Scientist: The target is a class D beta-lactamase from Staphylococcus, and the binder is a nanobody.

Target sequence: VMYSMKKDKYYIYNEKESRKRYSPDSTYKIYLAMFGLDRHIISDKNSRMSWNHKHYPFDAWNKEQDLNTAMQNSVNWYFERISNQIPKNYTAAQLKQLNYGNENLGSYKSYWMEDSLKISNLEQVIVFKNMMEQNNHFSKKAKNQLSSSLLIKKNEKYELYGKTGTGIVNGKYNNGWFVGYVITNHDKYYFSTHLSDEKASGENAKLINEKILKEMGVLNGQ

Starting design: EVQLVESGGGLVQPGGSLRLSCAASGRTSGIIVSGWFRQAPGKGRELVASILGDGGLTYYPDSVEGRFTISRDNAKRMVYLQMNSLRAEDTAVYYCAALVLLSGATPKTYWGQGTQVTVSS

This is the structural model for those sequences.
């Protein structure tokens, strides 16, 4: 799914599949970061969190984090610590206001990781675009910090922002996402690419999405 | 797996119009992006139009915007390029292209054989 800001129009590949809801996995970290900024759990001056010395299988997780490093390396403990400081009723209100998928928080424990919370590919684009572009209670400063944490690539032709998500069930890929936006000299595009087969990793979703942007000519700065 | 065949090229005078057609066959349901490229003698291949999915998001470089229009007929498995106000610099071989997702979510671009467009008085 792709949305053009200039044309104010959504463009869908595989219409029926784009409306089916799946776990957002690590793409929900976009919203945990925004909620953390909104509640002042993290701020522009201080987003650092100390590592609790629990050993994780990824070396990048086994140290102090800030919002940028945690988002770049998809550091689960950082966002779990944010979630643990957010009341369930606040999160429920935010998801309702955003129209975030099924809005189902279940037991309110890691609900975004192959659990109760589900969202469609189309909804990923609508919700993210509306959160970032509409006048709402999220501050411009919080939106700018969130965007900084999502930066993937910047050159003279474009700026690419996004977050991958990967769901693994029974040791196999089940759910792959790449959600984000690209700013060009002529437009801004919001996008989401979703995969649901046994090779459906977030990395594959990102590679496919970048190939689509390239073949559309978007990455040429237009 | 996907085969693309262009038609509609030819000789036209400056200011004239042509309509190129691209017939797709094979496993066309996997086509995500359709496009037209051109290659002038001694130059690289350049994008002149693209269309995303069934929603009709189109893209044109500045050199052809306002003169060229891409369209898609999914029922006929056809992609068209309407070229108006043709100029000598539009002279090239025009190629149809399709970006397809293969099994295992592998993207691949397929190309037609090309059709010659010549703009000359």
């Amino acid at each position: 799914v792709m949305y053009s800001m200039k044309k104010d129009k959504y463009y869908i590949y595989n219409e029926k599949e784009s409306r089916k809801r799946y776990s957002p996995d690590s793409t929900y970290k976009i919203y945990l970061a925004m909620f953390g900024l909104d509640r002042h759990i993290i701020s522009d001056k201080n987003s650092r969190m100390s590592w609790n010395h629990k050993h994780y299988p990824f070396d990048a997780w086994n140290k102090e984090q800030d919002l940028n490093t945690a988002m770049q390396n998809s550091v689960n403990w950082y966002f779990e610590r944010i979630s643990n400081q957010i009341p369930k009723n606040y999160t429920a209100a935010q998801l309702k206001q955003l129209n975030y998928g099924n809005e189902n928080l279940g037991s309110y424990k890691s609900y975004w990781m192959e659990d109760s919370l589900k969202i469609s590919n189309l909804e990923q684009v609508i919700v993210f675009k509306n959160m970032m572009e509409q006048n709402n209670h999220f501050s411009k400063k919080a939106k700018n910090q969130l965007s900084s944490s999502l930066l993937i690539k910047k050159n003279e032709k474009y700026e690419l922002y996004g977050k991958t998500g990967t769901g693994i069930v029974n040791g196999k890929y089940n759910n792959g996402w790449f959600v984000g936006y690209v700013i060009t000299n002529h437009d801004k595009y919001y996008f989401s690419t979703h995969l649901s087969d046994e090779k459906a990793s977030g990395e594959n979703a990102k590679l496919i999405n970048e190939k689509i942007l390239k073949e559309m000519g978007v990455l040429n700065g237009q | 797996e996907v085969q693309l065949v262009e038609s509609g090229g030819g000789l036209v005078q400056p200011g004239g119009s042509l309509r190129l057609s691209c017939a797709a066959s094979g496993r066309t349901s996997g086509i995500i992006v359709s496009g037209w490229f051109r290659q002038a003698p001694g130059k690289g291949r350049e994008l002149v139009a693209s269309i995303l999915g069934d929603g009709g998001l189109t893209y044109y470089p500045d050199s052809v915007e306002g003169r060229f229009t891409i369209s898609r007929d999914n029922a006929k498995r056809m992609v068209y390029l309407q070229m108006n106000s043709l100029r000598a610099e539009d002279t090239a071989v025009y190629y149809c292209a399709a970006l397809v997702l293969l099994s295992g979510a592998t993207p691949k671009t397929y190309w037609g054989q090309g059709t010659q467009v010549t703009v000359s008085s």

How does it sit?

Colleague: All structures and binding outcomes here are computed predictions, not assay measurements. Numbering runs sequentially along each chain, without an antibody scheme. The binder covers a target helix bearing I208, K211, I212, E215 and M216. Its CDR2 gathers around M216 and reaches the strand residues M2 and Y11. CDR3 lies along the helix, while CDR1 meets I212 and the target's loop residue Y13.

Scientist: True or false: T109S in CDR3 would cost some predicted binding.

Colleague: False; predicted binding is retained. Serine keeps threonine's hydrogen bond to the target's E215, so the methyl group seems dispensable. The binder's G104 adds a backbone hydrogen bond to the target's D197, without evident benefit. The starting sequence stays as the working design.

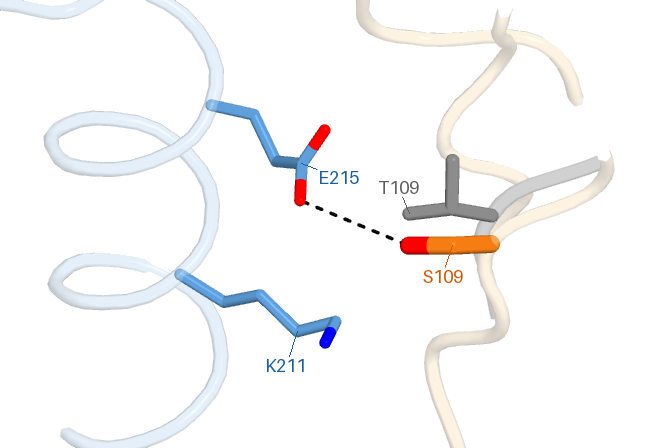
T109S beside the target's K211 and E215, with the old side chain gray, the new one orange and target residues blue. The close-ups each come from a single predicted structure, whose polar contacts are dashed; some don't hold up in repeat predictions, and the text doesn't count them.

Scientist: Is Y59D in CDR2 a predicted upgrade?

Colleague: No, it's a large predicted downgrade. Tyrosine rests against the target's M216, G217 and Q222 and hydrogen-bonds to Q222. With aspartate, no reliable binding arrangement emerges. A negative charge may be unwelcome near the backbone carbonyls at the helix end.

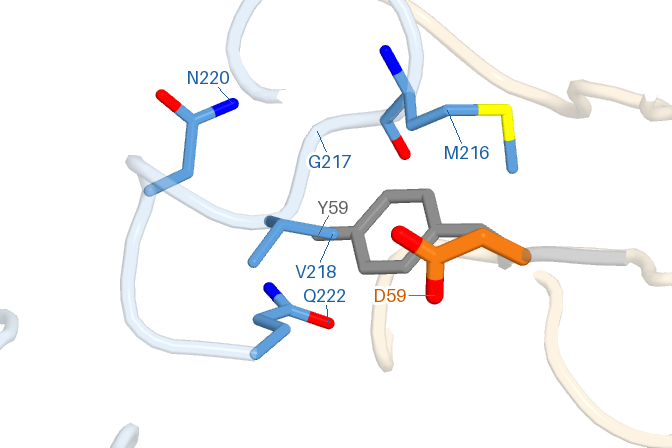
Y59D laid onto the earlier pose, near the target's M216, G217 and Q222.

Scientist: I'm deciding whether to order Y59N. Is it expected to bind better or worse?

Colleague: Better; predicted binding improves, and this becomes the working design. Asparagine gives up tyrosine's broad contact but hydrogen-bonds to the target's M216 backbone and still touches Q222. It is about aspartate's size, yet neutral and able to donate a hydrogen bond, which probably explains the contrast.

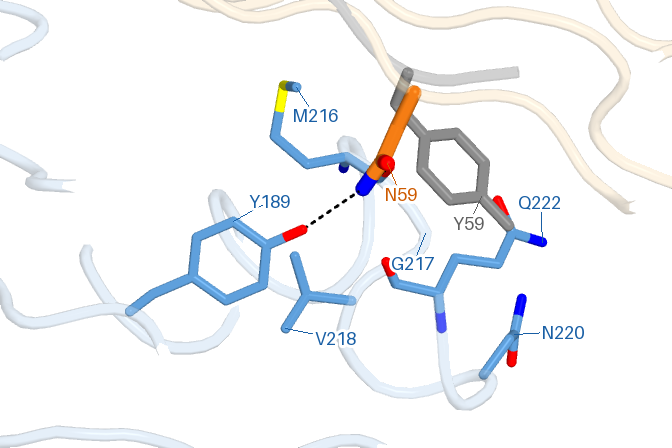
Y59N with the target's M216, G217 and Q222.

Scientist: Describe the predicted binding consequence of I32V, in CDR1.

Colleague: None. Valine touches the target's Y13 and I212 just as isoleucine does, so the extra carbon apparently adds little. The working design keeps isoleucine.

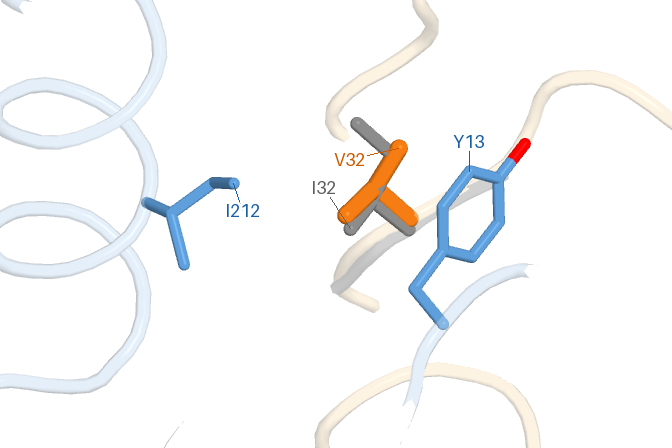
I32V with the target's Y13 and I212.

Scientist: Does L57Y in CDR2 make this a weaker binder in the prediction?

Colleague: Yes, its predicted binding is much weaker. Leucine nestles among the target's M2, K7, Y11 and M216, whereas tyrosine keeps only Y11. The binder's P107 picks up the target's L207, but the rigid ring seems a poor fit where leucine sat.

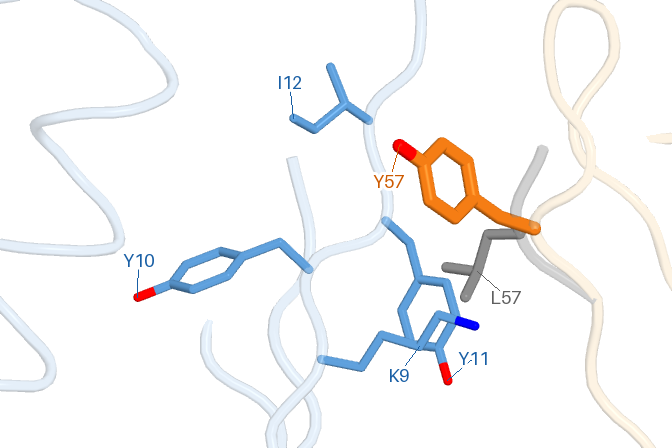
L57Y near the target's Y11, with the old binder laid onto the new pose.

Scientist: Does G104E in CDR3 hurt predicted binding?

Colleague: No, predicted binding is essentially unchanged. Glycine only grazes the target's D197 and K199, and glutamate only grazes K199. The opposite charges form no steady pair, perhaps because the side chain stays in water. Glycine remains.

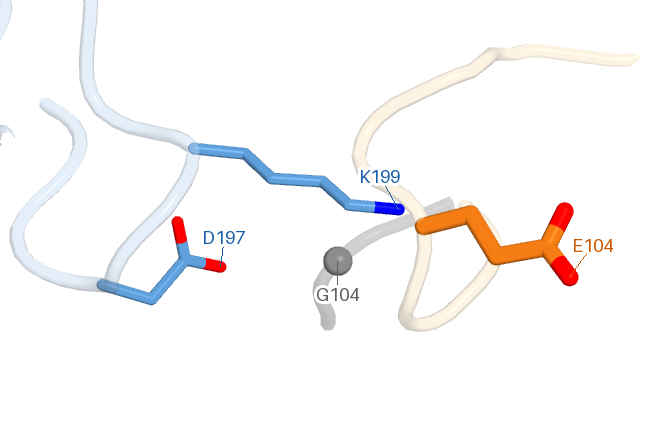
G104E near the target's D197 and K199.

Scientist: True or false: S50E in CDR2 would cost some predicted binding.

Colleague: True, much of the predicted binding is lost. Serine sits against the target's M216 and hydrogen-bonds to its backbone. The glutamate candidate has no dependable placement, plausibly because a long, charged side chain cannot fit this close approach.

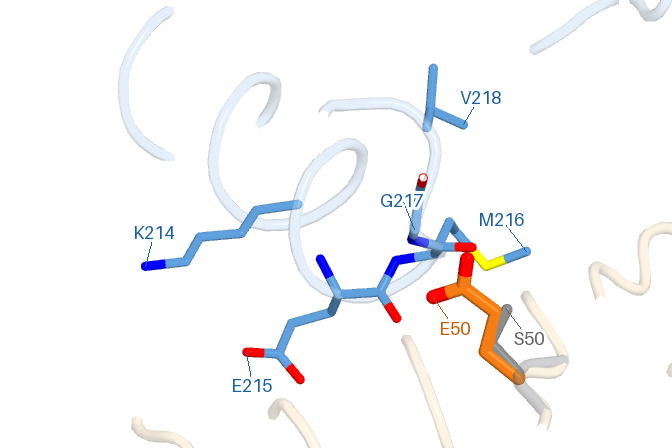
S50E laid onto the earlier pose, near the target's E215, M216 and G217.

Scientist: Is P107A in CDR3 a predicted upgrade over the working design?

Colleague: Yes, a large predicted upgrade, so the working design is now Y59N+P107A. Proline leans on the target's I208 and K211, while alanine makes a backbone hydrogen bond to K211. The binder's L101 leaves I208, but its A105 gains the target's K199 and N204, and its S29 regains a backbone hydrogen bond to Y13 seen in the starting design. Removing the ring may let the loop settle more comfortably.

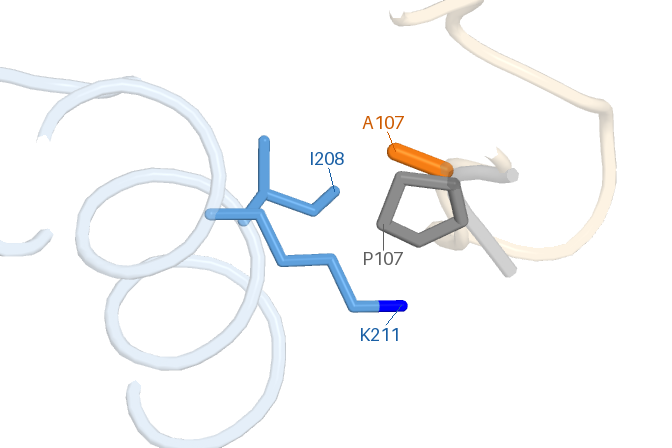
P107A with the target's I208 and K211.

Scientist: Suppose I order G104I. Is it expected to bind better or worse than that design?

Colleague: Worse; predicted binding drops sharply. Glycine skims the target's D197, E198, K199 and N204, while isoleucine presses against L195 and D197. Far away, the binder's N59 trades its Q222 contact for a hydrogen bond to the target's Y189. That suggests the branched, greasy side chain shifts the whole binder.

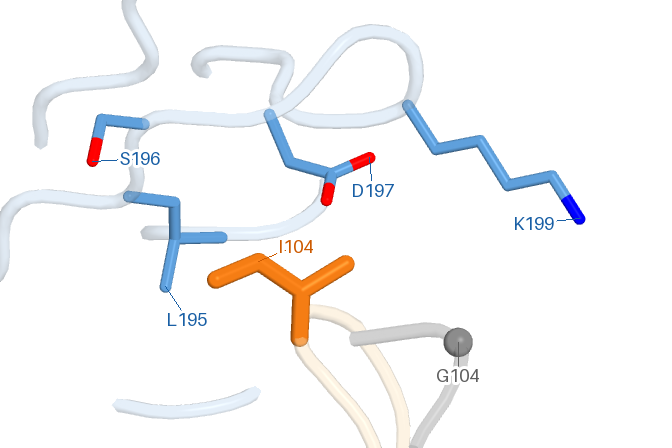
G104I near the target's L195, D197 and K199, with the old binder laid onto the new pose.

Scientist: What is the predicted consequence of L57W?

Colleague: Decline. Tryptophan keeps the target's M2, Y11 and M216, loses K7, and reaches Y189 and V218. However, the binder's L52 comes off M2 and M216, and its S29 loses the bond to Y13. The big ring seems to make its contacts at the expense of others.

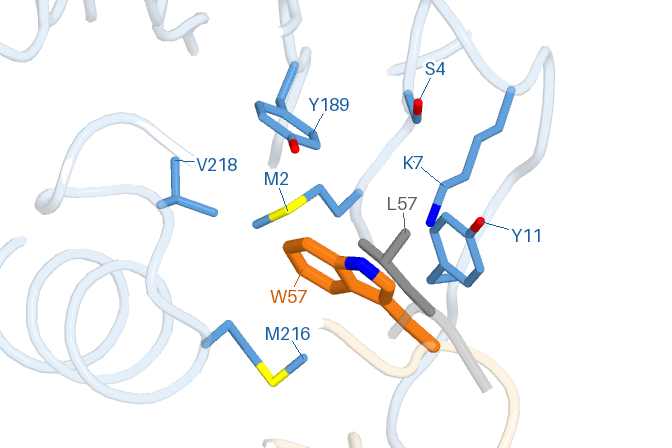
L57W among the target's M2, Y11, Y189, M216 and V218.

Scientist: Does A107E make this a weaker binder in the prediction?

Colleague: Yes, it is predicted to be weaker. Glutamate lies against the target's I208 and K211 without forming a salt bridge, and alanine's backbone hydrogen bond disappears. A new backbone bond from the binder's G104 to the target's D197 evidently does not compensate.

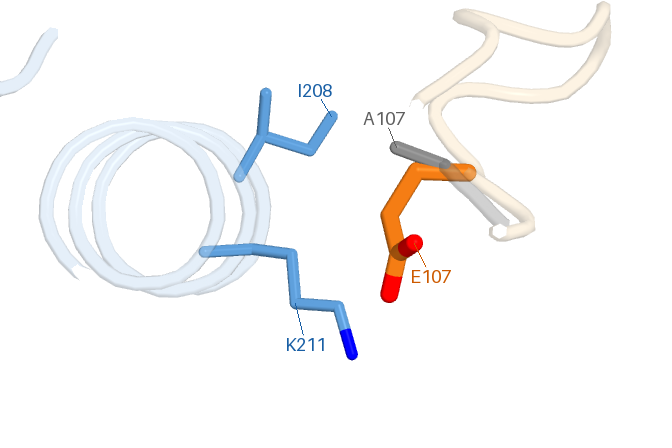
A107E with the target's I208 and K211.

Scientist: Does A105G in CDR3 hurt predicted binding?

Colleague: Yes, it hurts predicted binding. Alanine fits against the target's K199 and N204, while glycine merely brushes them and their neighbours. Losing the methyl group probably removes a small foothold and loosens the loop.

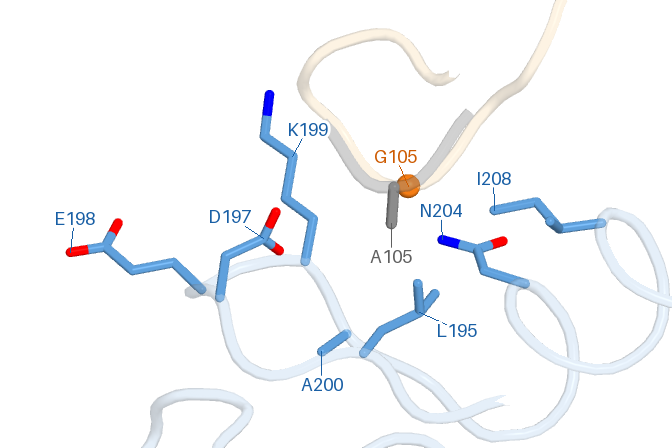
A105G near the target's K199, N204 and I208.

Scientist: True or false: A107W would cost some predicted binding.

Colleague: True, predicted binding falls. Tryptophan spreads over the target's L207, I208 and K211, but the backbone bond to K211 goes. Although the binder's L101 gains the target's Y13, its V33 leaves I212 and its T109 loses the hydrogen bond to E215. The bulk may prop the binder away from the helix.

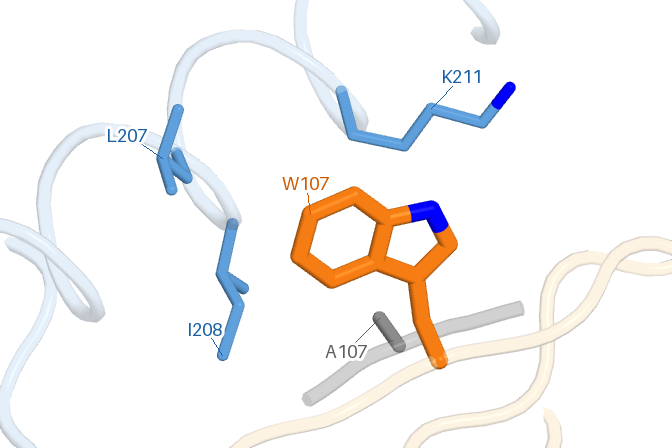
A107W with the target's L207, I208 and K211.

Scientist: Is S50H a predicted upgrade?

Colleague: No, it's a steep predicted downgrade. Where serine hugs the target's M216 and bonds to its backbone, histidine leaves the binder without a credible docking position. Glutamate does the same despite different chemistry, which points to size as the limit.

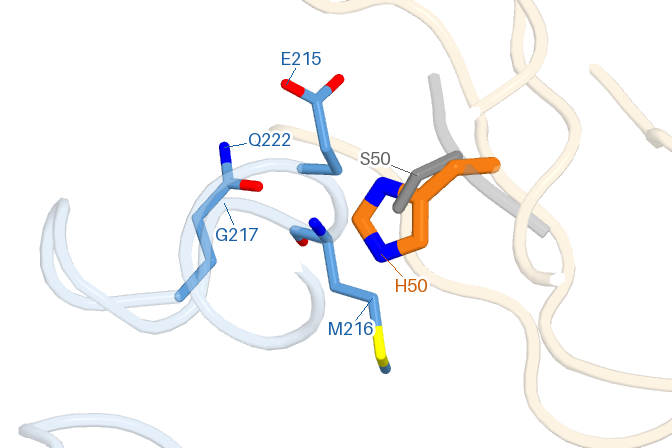
S50H laid onto the earlier pose, near the target's E215, M216 and G217.

Scientist: If I order A107I, should I expect better or worse binding?

Colleague: Worse; predicted binding drops. Isoleucine contacts the target's I208 and K211 in place of the backbone hydrogen bond. The binder's V33, L57 and A105 lose the target's I212, M2 and K199, respectively, so a local hydrophobic contact seems to unsettle the wider fit.

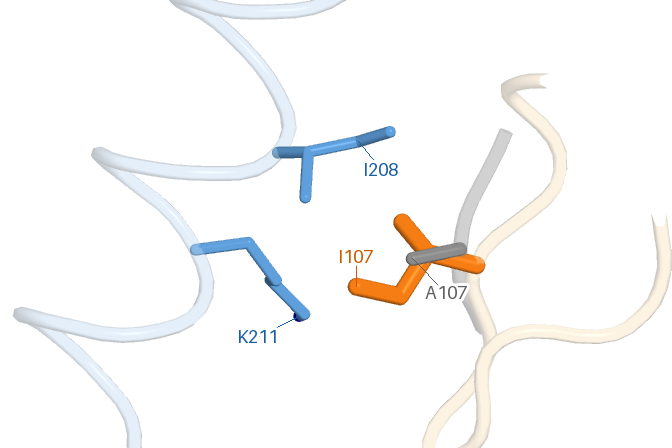
A107I with the target's I208 and K211.

Scientist: Give me a verdict on the predicted effect of S29Y in CDR1.

Colleague: Decline. Serine makes a backbone hydrogen bond to the target's Y13, while tyrosine holds no lasting contact. Since that bond uses the backbone, the mutation may act by changing how the loop lies.

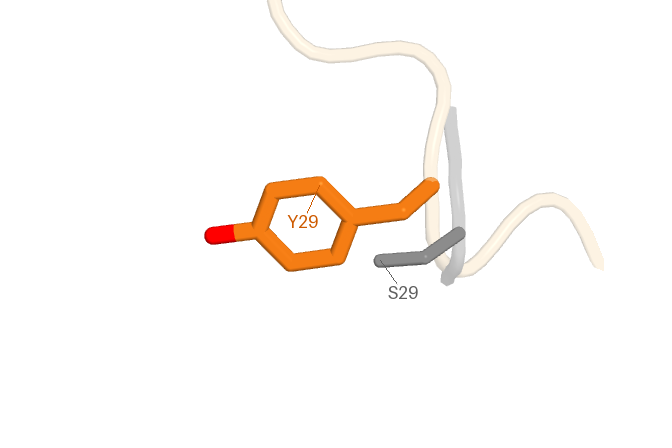
S29Y, with no target residue close enough to be drawn.

Scientist: Does A107L make this a weaker binder in the prediction?

Colleague: Yes, its predicted binding is far weaker. Leucine also swaps the backbone hydrogen bond for contact with the target's I208 and K211. The binder's V33 loses I212, and its A105 loses both K199 and N204. Crowding is again the likely cause, though the contacts don't clearly explain why leucine fares worse than tryptophan.

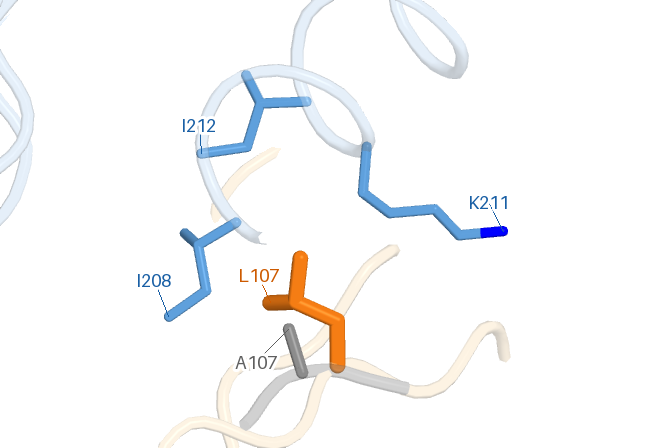
A107L with the target's I208, K211 and I212.

Scientist: Which candidate is best overall?

Colleague: Y59N+P107A, which is predicted to bind far better than the start, with a confidently modelled interface.

Final design: EVQLVESGGGLVQPGGSLRLSCAASGRTSGIIVSGWFRQAPGKGRELVASILGDGGLTNYPDSVEGRFTISRDNAKRMVYLQMNSLRAEDTAVYYCAALVLLSGATAKTYWGQGTQVTVSS

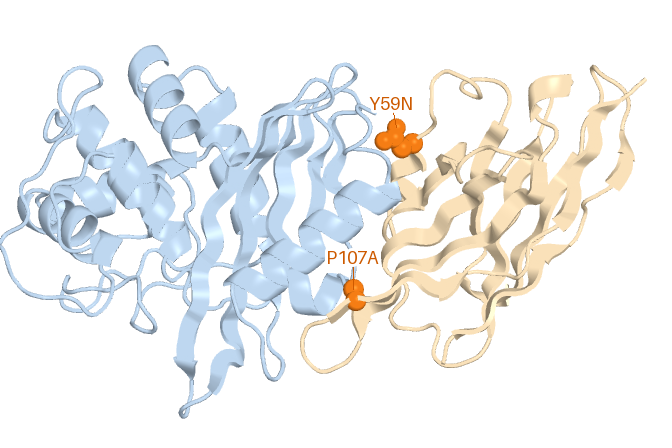
The final complex, with the target pale blue, the binder pale orange and the mutated side chains as orange spheres.

Scientist: So what does this target want from a binder?

Colleague: The predictions favor a close fit around the target's M216 and its helix. In CDR2, that means a small serine at 50 and a neutral asparagine at 59, both bonding to the M216 backbone. Leucines at 52 and 57 cover M216, M2 and Y11, and T58 bonds through its backbone to K7.

Along the helix, the binder's V33, L99 and either isoleucine or valine at 32 supply hydrophobic contact around I212. Threonine or serine at 109 offers a hydroxyl to E215. The predictions favor alanine at 107, allowing the backbone bond to K211, and at 105, against K199 and N204. Serine at 29 preserves the link to Y13.

They disfavor larger residues at 50, aromatic rings at 57, aspartate at 59, tyrosine at 29, isoleucine at 104, glycine at 105, and proline or bulky side chains at 107. In these models, a side chain that touches more of the target often costs contacts elsewhere.